# Swapping residues in a nanobody against an S4 domain protein

The target is an RNA-binding S4 domain-containing protein from Gammaproteobacteria.

Target sequence: MAESVRLDRWLWAARFFKTRRLAVDAIKGGKVDVDGVRAKPARAVRAGNRLLIRKGPQTFEVDVEGLAEQRGPAPQAEALYTETDASVRA

Starting nanobody, numbered sequentially along the chain: QVQLVESGGGLVQPGGSLRLSCAASGSISSYNLRGWYRQAPGKQRELVAHILRSGRTNYADSVKGRFTISRDNAKNTVYLQMNSLKPEDTAVYYCNEATLWLDSSGDANPSEYGSWGQGTQVTVSS

The two are predicted to dock like this:
Amino acid sequence: MAESVRLDRWLWAARFFKTRRLAVDAIKGGKVDVDGVRAKPARAVRAGNRLLIRKGPQTFEVDVEGLAEQRGPAPQAEALYTETDASVRA
Amino acid sequence: QVQLVESGGGLVQPGGSLRLSCAASGSISSYNLRGWYRQAPGKQRELVAHILRSGRTNYADSVKGRFTISRDNAKNTVYLQMNSLKPEDTAVYYCNEATLWLDSSGDANPSEYGSWGQGTQVTVSS
């Protein structure tokens, strides 16, 4: 059985954007790819997906490790993903 | 489908050590959380330790400093090294493989749809 969370909710829960509205705007603006494909806000996110997230001058590449529908404290939110080596070097 | 087989349980005196193993076979996902839970008679199953794909670990307060979770990805096996065992560590120990899910408090939980082993008994008694 597959488990997933909407992309906009996941990005907010993982603290890439302060609000879901900001996450939706970024996705609609073409700032987020899921597994190499431009995504929509309702795109299902699952563990193992690779996200490319463009935030201003920064680009983050992360592997999804976990899911959440709620936004928790920053240390817990960081458990939802691992930033790739390429992303860290950039 | 994933099959999980625990081993290494047994009877040990207080202060002793055991090493539990959990071998995984079948359709294995490297992105899933692997962990150990335990359940004493009449009590709820509780988290002991888990390890993320990244290698990040988490421990229950009651076992910190005494237990160590580790893994061998080549063998698809996770281990629980249990040192300084106490009578209150007596339980059936289960390994688990599941999607990591954070609840509304930000606490990490495996999903209900994960895979569980059948358990291995650990008894700490004089």

All structures and binding effects here are computed, not measured.

## Trial 1

Problem: The template, our current best binder, is initially the starting nanobody. Does swapping in Y31F and T99S leave its predicted affinity intact?

Solution: No, predicted affinity drops sharply, so the template stays. Its Y31, in CDR1, rests against target A47 and G48, and T99, in CDR3, against target L67. The swaps remove a hydroxyl and a methyl, respectively. The variant cannot be placed reliably on the target, so its contacts are unknown and neither swap can be singled out.

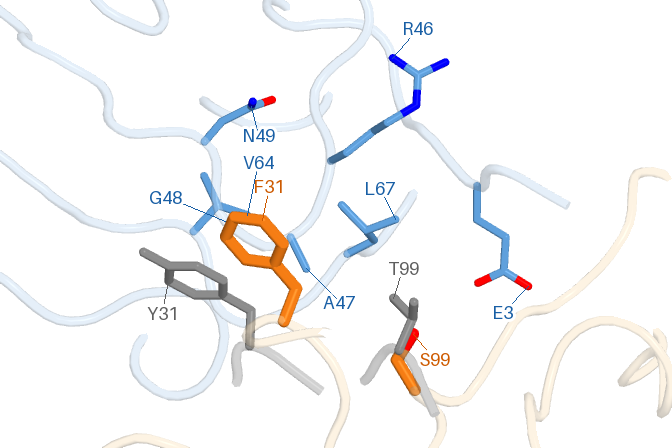
Y31F and T99S overlaid on the template's pose near target A47, G48 and L67, with old side chains gray, new ones orange and target residues blue. These views use one predicted model apiece and draw its polar contacts as dashes; the discussion ignores those that don't recur across predictions.

## Trial 2

Problem: Is my colleague right that the L52I, L102D, S104T variant is predicted to bind more poorly than the template?

Solution: Yes, much more poorly, with no dependable pose. Binder L52, in CDR2, only grazes the target, and S104 meets target Q70. Binder L102 hydrogen-bonds backbone to backbone with target L67 and nestles against target Q76 and L80. A charged aspartate plausibly suits that partly greasy site badly.

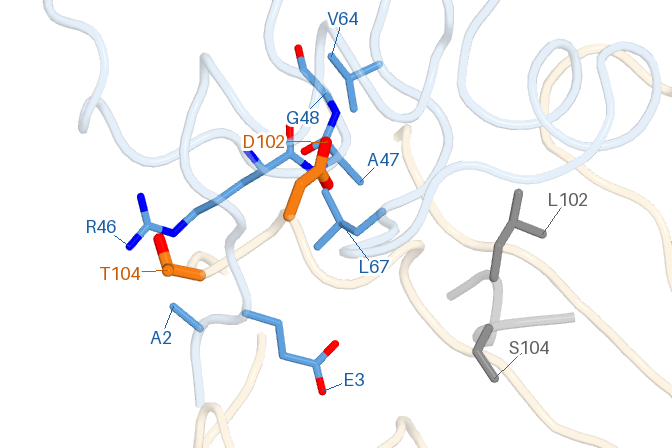
L102D and S104T overlaid on the template's pose, with target A47, V64 and L67.

## Trial 3

Problem: How do Y31V and R53N alter predicted recognition of the target?

Solution: Recognition is predicted to worsen, and the pose becomes uncertain. Binder R53, in CDR2, forms a salt bridge with target D63 and a backbone hydrogen bond to target E65. Asparagine cannot make that bridge, and valine offers target A47 and G48 less surface, though neither loss is shown to be the cause.

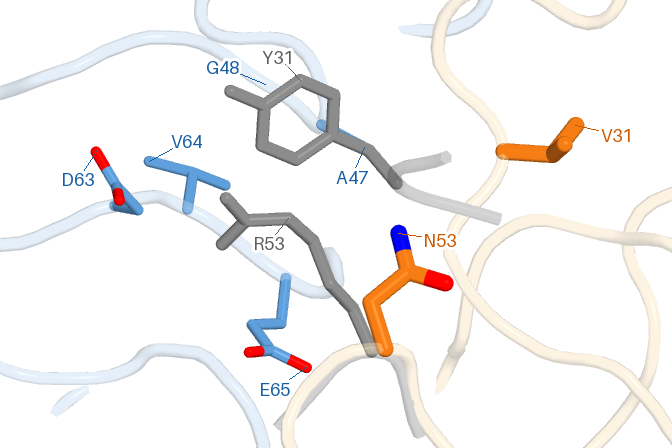
Y31V and R53N overlaid on the template's pose near target A47, G48 and D63.

## Trial 4

Problem: Do Y31G and R53W leave predicted affinity intact?

Solution: Yes, it is about the same, and the template stays. Both new residues merely brush the target, and binder W101 leaves target E69. Perhaps in compensation, binder L52 and S54 engage target E65 more fully, and R56 hydrogen-bonds to the target Y81 backbone. Neither the tyrosine nor the salt bridge seems indispensable, so their loss alone does not explain trial 3.

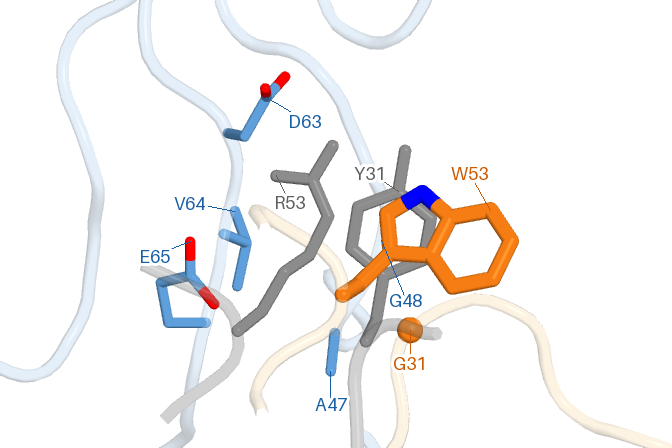
Y31G and R53W near target A47, G48, D63 and E65.

## Trial 5

Problem: My colleague expects L52K, L100F and S111N to weaken predicted binding. Do you agree?

Solution: Yes, predicted binding is far weaker, with no trustworthy placement. Binder L100, in CDR3, lies against target G66 and pairs its backbone with target L67. Phenylalanine may crowd that close approach. However, L52K also adds charge, and S111N alters a hydrogen-bond partner of target E3.

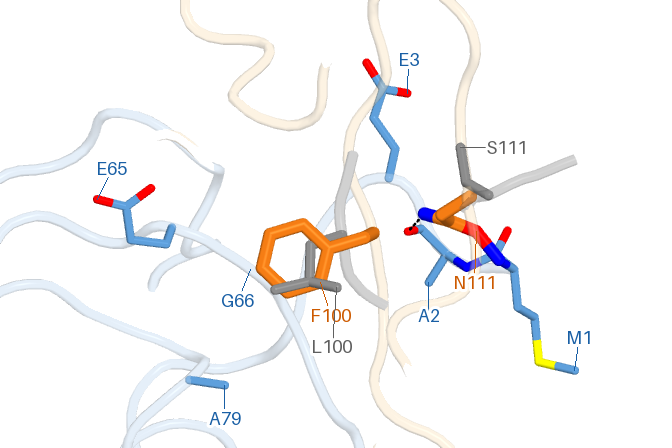
L100F and S111N with target E3, E65 and G66.

## Trial 6

Problem: How do T99A, L100Q and S105V change modelled recognition?

Solution: Modelled recognition worsens greatly, and the pose is unresolved. Binder S105 hardly reaches target P73, so suspicion falls on the other swaps. Alanine offers target L67 less surface, while glutamine brings a polar amide to the former leucine contact with target G66.

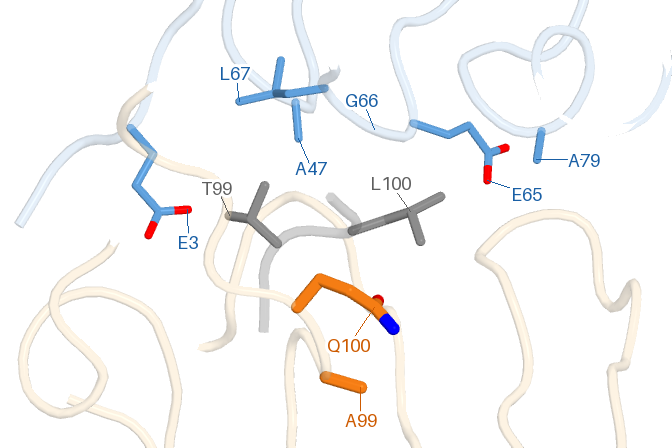
L100Q and T99A overlaid on the template's pose near target G66 and L67.

## Trial 7

Problem: Does predicted affinity stay intact with T99E, L102F and S105E?

Solution: No, it falls steeply, and no reliable pose emerges. The swaps add negative charge to CDR3, which faces acidic target E3 and E69, so repulsion is plausible. Phenylalanine may also fit less well than leucine against target Q76 and L80.

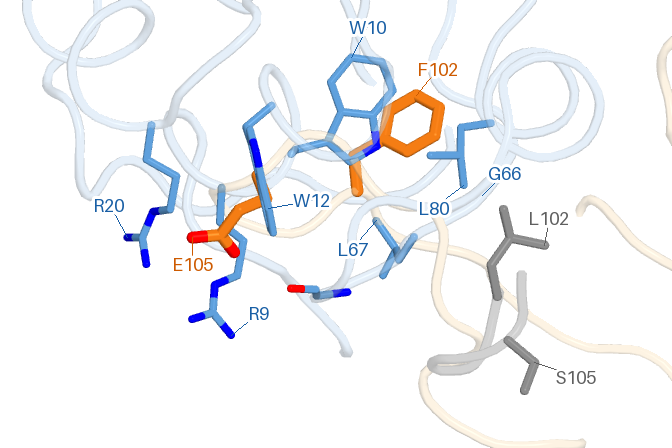
L102F and S105E overlaid on the template's pose, with target L67, E69 and L80.

## Trial 8

Problem: Is the G106D, Y113I variant a poorer predicted binder, as my colleague thinks?

Solution: Yes, far poorer, and its placement is uncertain. In CDR3, G106 skims target Q76, while Y113 leans on target M1 and E3. Replacing glycine restricts the loop, and isoleucine brings branching close to the backbone. Either could disturb the loop's shape.

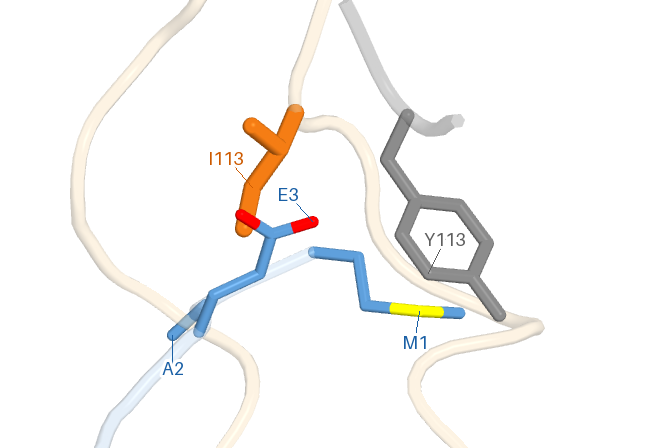
Y113I overlaid on the template's pose near target M1, A2 and E3.

## Trial 9

Problem: What do L100R, L102P and S104D do to predicted recognition?

Solution: Predicted recognition becomes much worse, without a credible pose. Both binder leucines that pair with the target L67 backbone are replaced. Arginine brings length and charge beside target G66, proline may bend the loop away from target L80, and aspartate adds charge near target Q70.

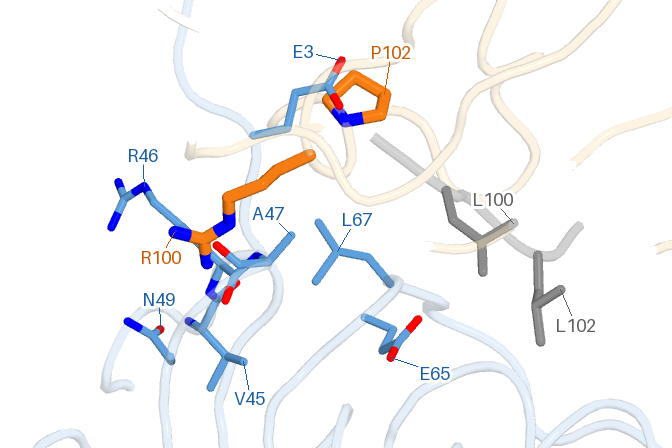
L100R and L102P overlaid on the template's pose, with target A47, E65 and L67.

## Trial 10

Problem: Do S54Y and T99N preserve predicted affinity?

Solution: No, it drops heavily, leaving the pose in doubt. Binder S54 sits close enough to target E65 for a backbone hydrogen bond, and tyrosine may be too bulky there. Asparagine at binder position 99 also gives target L67 a more polar neighbour.

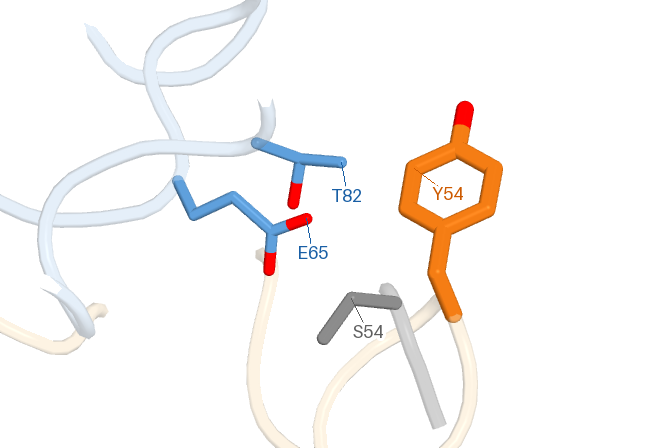
S54Y overlaid on the template's pose near target E65 and T82.

## Trial 11

Problem: My colleague suspects that Y31W, L100W and W101N lower predicted affinity. What is your opinion?

Solution: Your colleague is right: the predicted loss is large, and the variant finds no convincing pose. Binder W101 spreads across target E3, V5, L67 and E69, a surface that asparagine probably cannot cover. The new tryptophans also add bulk near target A47, G48 and G66.

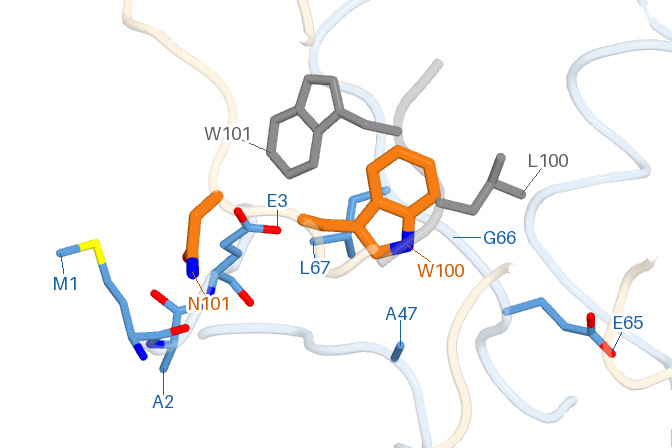
L100W and W101N overlaid on the template's pose near target E3, G66 and L67.

## Trial 12

Problem: How do L102P and G106D affect computed recognition?

Solution: Computed recognition deteriorates sharply, and the pose is unreliable. Proline lacks a backbone NH and leucine's reach, which could compromise the contacts with target L67 and L80. Aspartate may stiffen the loop near target Q76. Both swaps appeared in earlier losses, but neither has been tested alone.

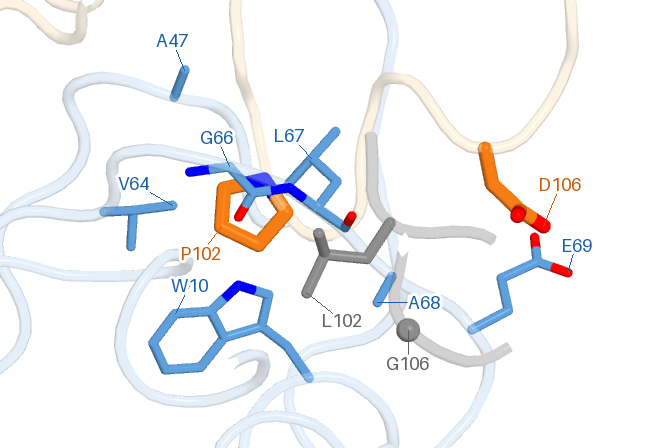
L102P and G106D overlaid on the template's pose, with target G66, L67 and A68.

## Trial 13

Problem: Is predicted affinity intact after R56H and S111A?

Solution: No, it is far lower, with no secure pose. Binder R56, in CDR2, hydrogen-bonds to the target E78 backbone, and binder S111 to target E3. Histidine is shorter and mostly uncharged, while alanine has no hydroxyl, so both bonds may be lost.

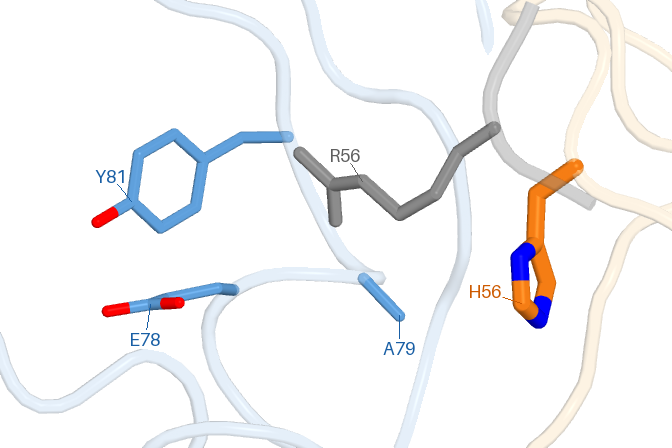
R56H near target E78, A79 and Y81.

## Trial 14

Problem: Would R53N, L100K and S104A weaken modelled binding, as my colleague believes?

Solution: Yes, severely, and the variant cannot be placed with confidence. It forgoes the salt bridge to target D63 and trims the side chain touching target Q70. Since trial 4 tolerates losing that bridge, lysine's charge beside target G66 is a reasonable, unproven suspect.

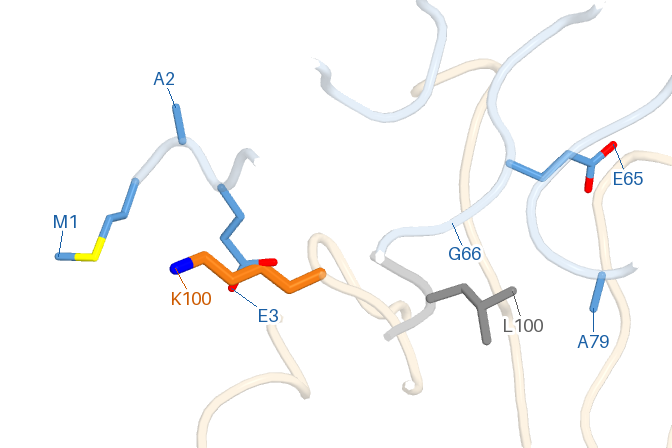
L100K overlaid on the template's pose near target E65, G66 and A79.

## Trial 15

Problem: How does R53N with S54Y alter predicted recognition?

Solution: Predicted recognition worsens greatly, with an uncertain pose. Both CDR2 positions make backbone hydrogen bonds to target E65. Tyrosine might crowd this contact, as in trial 10, but R53N also recurs in losses, so the blame cannot be divided.

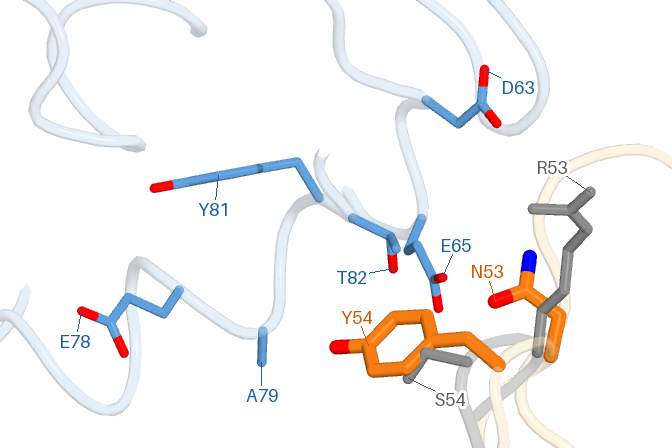
S54Y and R53N overlaid on the template's pose near target D63, E65 and T82.

## Trial 16

Problem: Do D107N and Y113G leave predicted affinity intact?

Solution: It actually increases, and this variant becomes the template. Binder position 107 has no lasting target contact before or after. G113 trades the tyrosine's contact with target M1 and E3 for a backbone hydrogen bond to E3. Binder Y31 shifts from target A47 and G48 to E3, binder N32 reaches target A47 and the E65 backbone, and the salt bridge to target D63 disappears.

Removing the ring may let the loops resettle, while removing a negative charge may suit this acidic surface. The trial does not separate these effects.

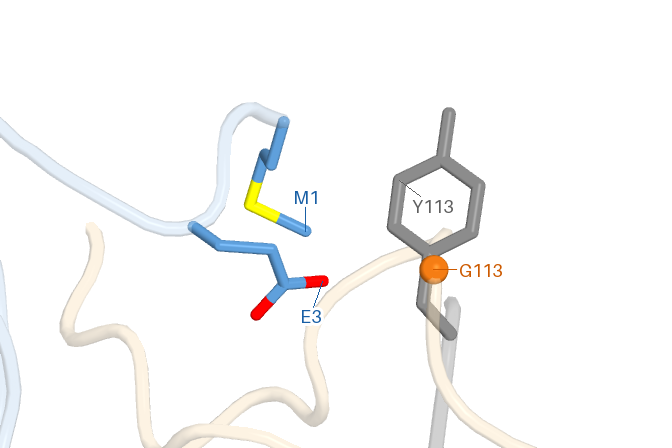
Y113G near target M1 and E3.

## Trial 17

Problem: My colleague thinks that adding T99V, L100P and A108Y to this template weakens predicted binding. Is that so?

Solution: No, the variant is predicted to bind more strongly, and it becomes the template. Binder T99 hydrogen-bonds to target E3 and touches L67, whereas V99 simply rests against E3. P100 keeps the leucine's contact with target G66 and its backbone bond to L67, and adds target A47. Unlike A108, Y108 engages the target, lying against G66 and hydrogen-bonding to the A79 backbone. Binder Y31 returns from target E3 to A47 and G48, and N32 loses its recent contacts.

Compact proline may steady the loop while still accepting a hydrogen bond through its carbonyl, and tyrosine supplies new surface. No single swap can claim the gain.

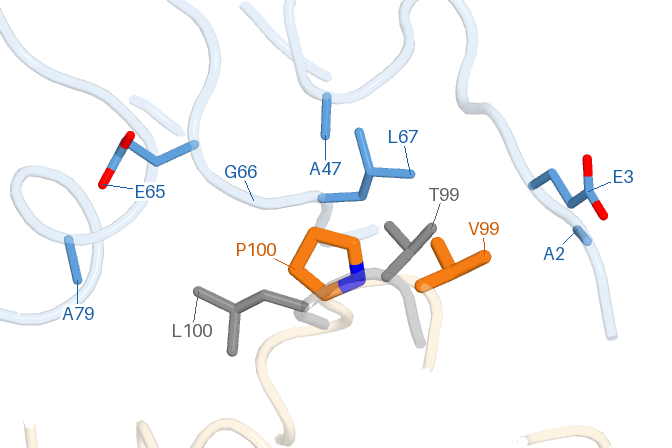
L100P and T99V near target E3, A47, G66 and L67.

## Trial 18

Problem: How do L52Y, R56N and S105D change predicted recognition?

Solution: Predicted recognition worsens greatly, so the template stays. Its R56 now forms a salt bridge with target E65 and hydrogen-bonds to the target A79 and Y81 backbones. N56 instead contacts and hydrogen-bonds to target E65 and T82. Binder position 52 still touches target E65, position 105 still grazes target Q76, and Y31 slides from target A47 and G48 to R46. Losing arginine's charge and reach is the likeliest cause, consistent with trial 13.

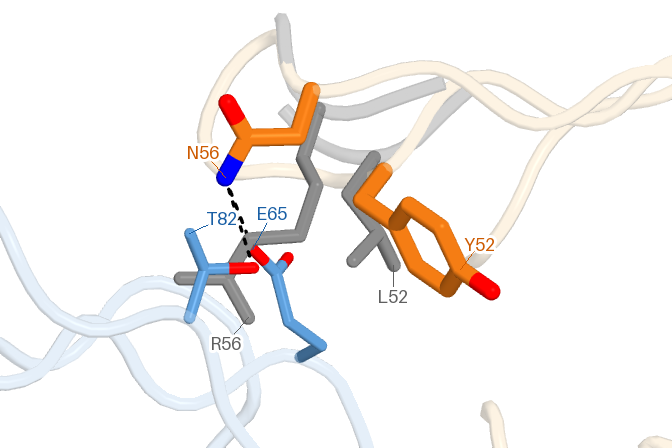
R56N and L52Y near target E65 and T82, with the old binder overlaid on the new pose.

## Trial 19

Problem: Does predicted affinity remain intact with W101F and L102S?

Solution: No, it falls sharply, and no dependable pose remains. The template's W101 covers target M1, A2, S4, L67, A68 and E69, and hydrogen-bonds to the A2 backbone. Phenylalanine is smaller and lacks the indole NH, while serine probably cannot replace leucine against target Q76 and L80. The template stays.

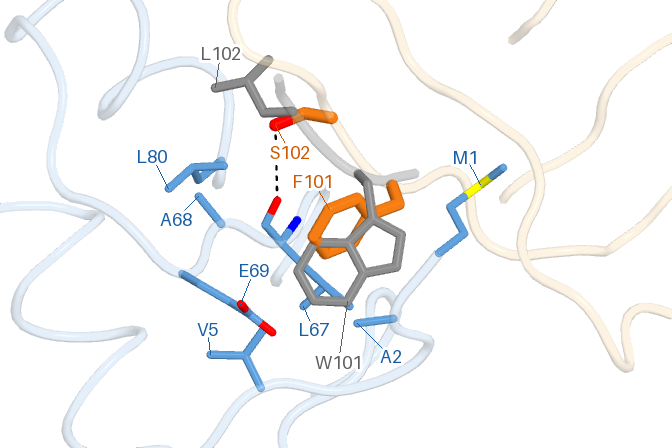
W101F and L102S near target A2, L67, E69 and L80.

## What the target wants

The best design comes from trial 17 and carries T99V, L100P, D107N, A108Y and Y113G. It is predicted to bind far better than the start, with moderate confidence in its modelled interface.

Final sequence: QVQLVESGGGLVQPGGSLRLSCAASGSISSYNLRGWYRQAPGKQRELVAHILRSGRTNYADSVKGRFTISRDNAKNTVYLQMNSLKPEDTAVYYCNEAVPWLDSSGNYNPSEGGSWGQGTQVTVSS

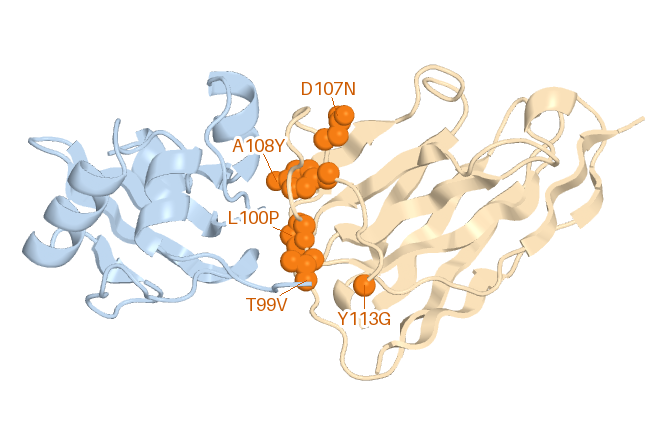
The final complex, with the target pale blue, the binder pale orange and side chains that differ from the start as orange spheres.

Every trial combines swaps, so preferences at single positions are inferences. The predictions favor a CDR3 that pairs its backbone with target L67 through binder positions 100 and 102. They favor compact V99 and P100, broad W101 over the target's N-terminus and residues 67 to 69, and aliphatic L102 against target Q76 and L80. Y108 supplies a ring beside target G66 and a hydrogen bond to A79, while neutral N107 and tiny G113 accompany a predicted gain.

In CDR2, the predictions favor L52 and small, polar S54 around target E65, with long, positive R56 bridging E65 and the target backbone at A79 and Y81. Binder Y31 covers target A47 and G48, but it and R53 appear replaceable in at least one combination.

The predictions argue against shrinking binder W101 or R56, replacing L102, enlarging S54, putting aromatic or long polar side chains at position 100, and adding acidic residues to CDR3.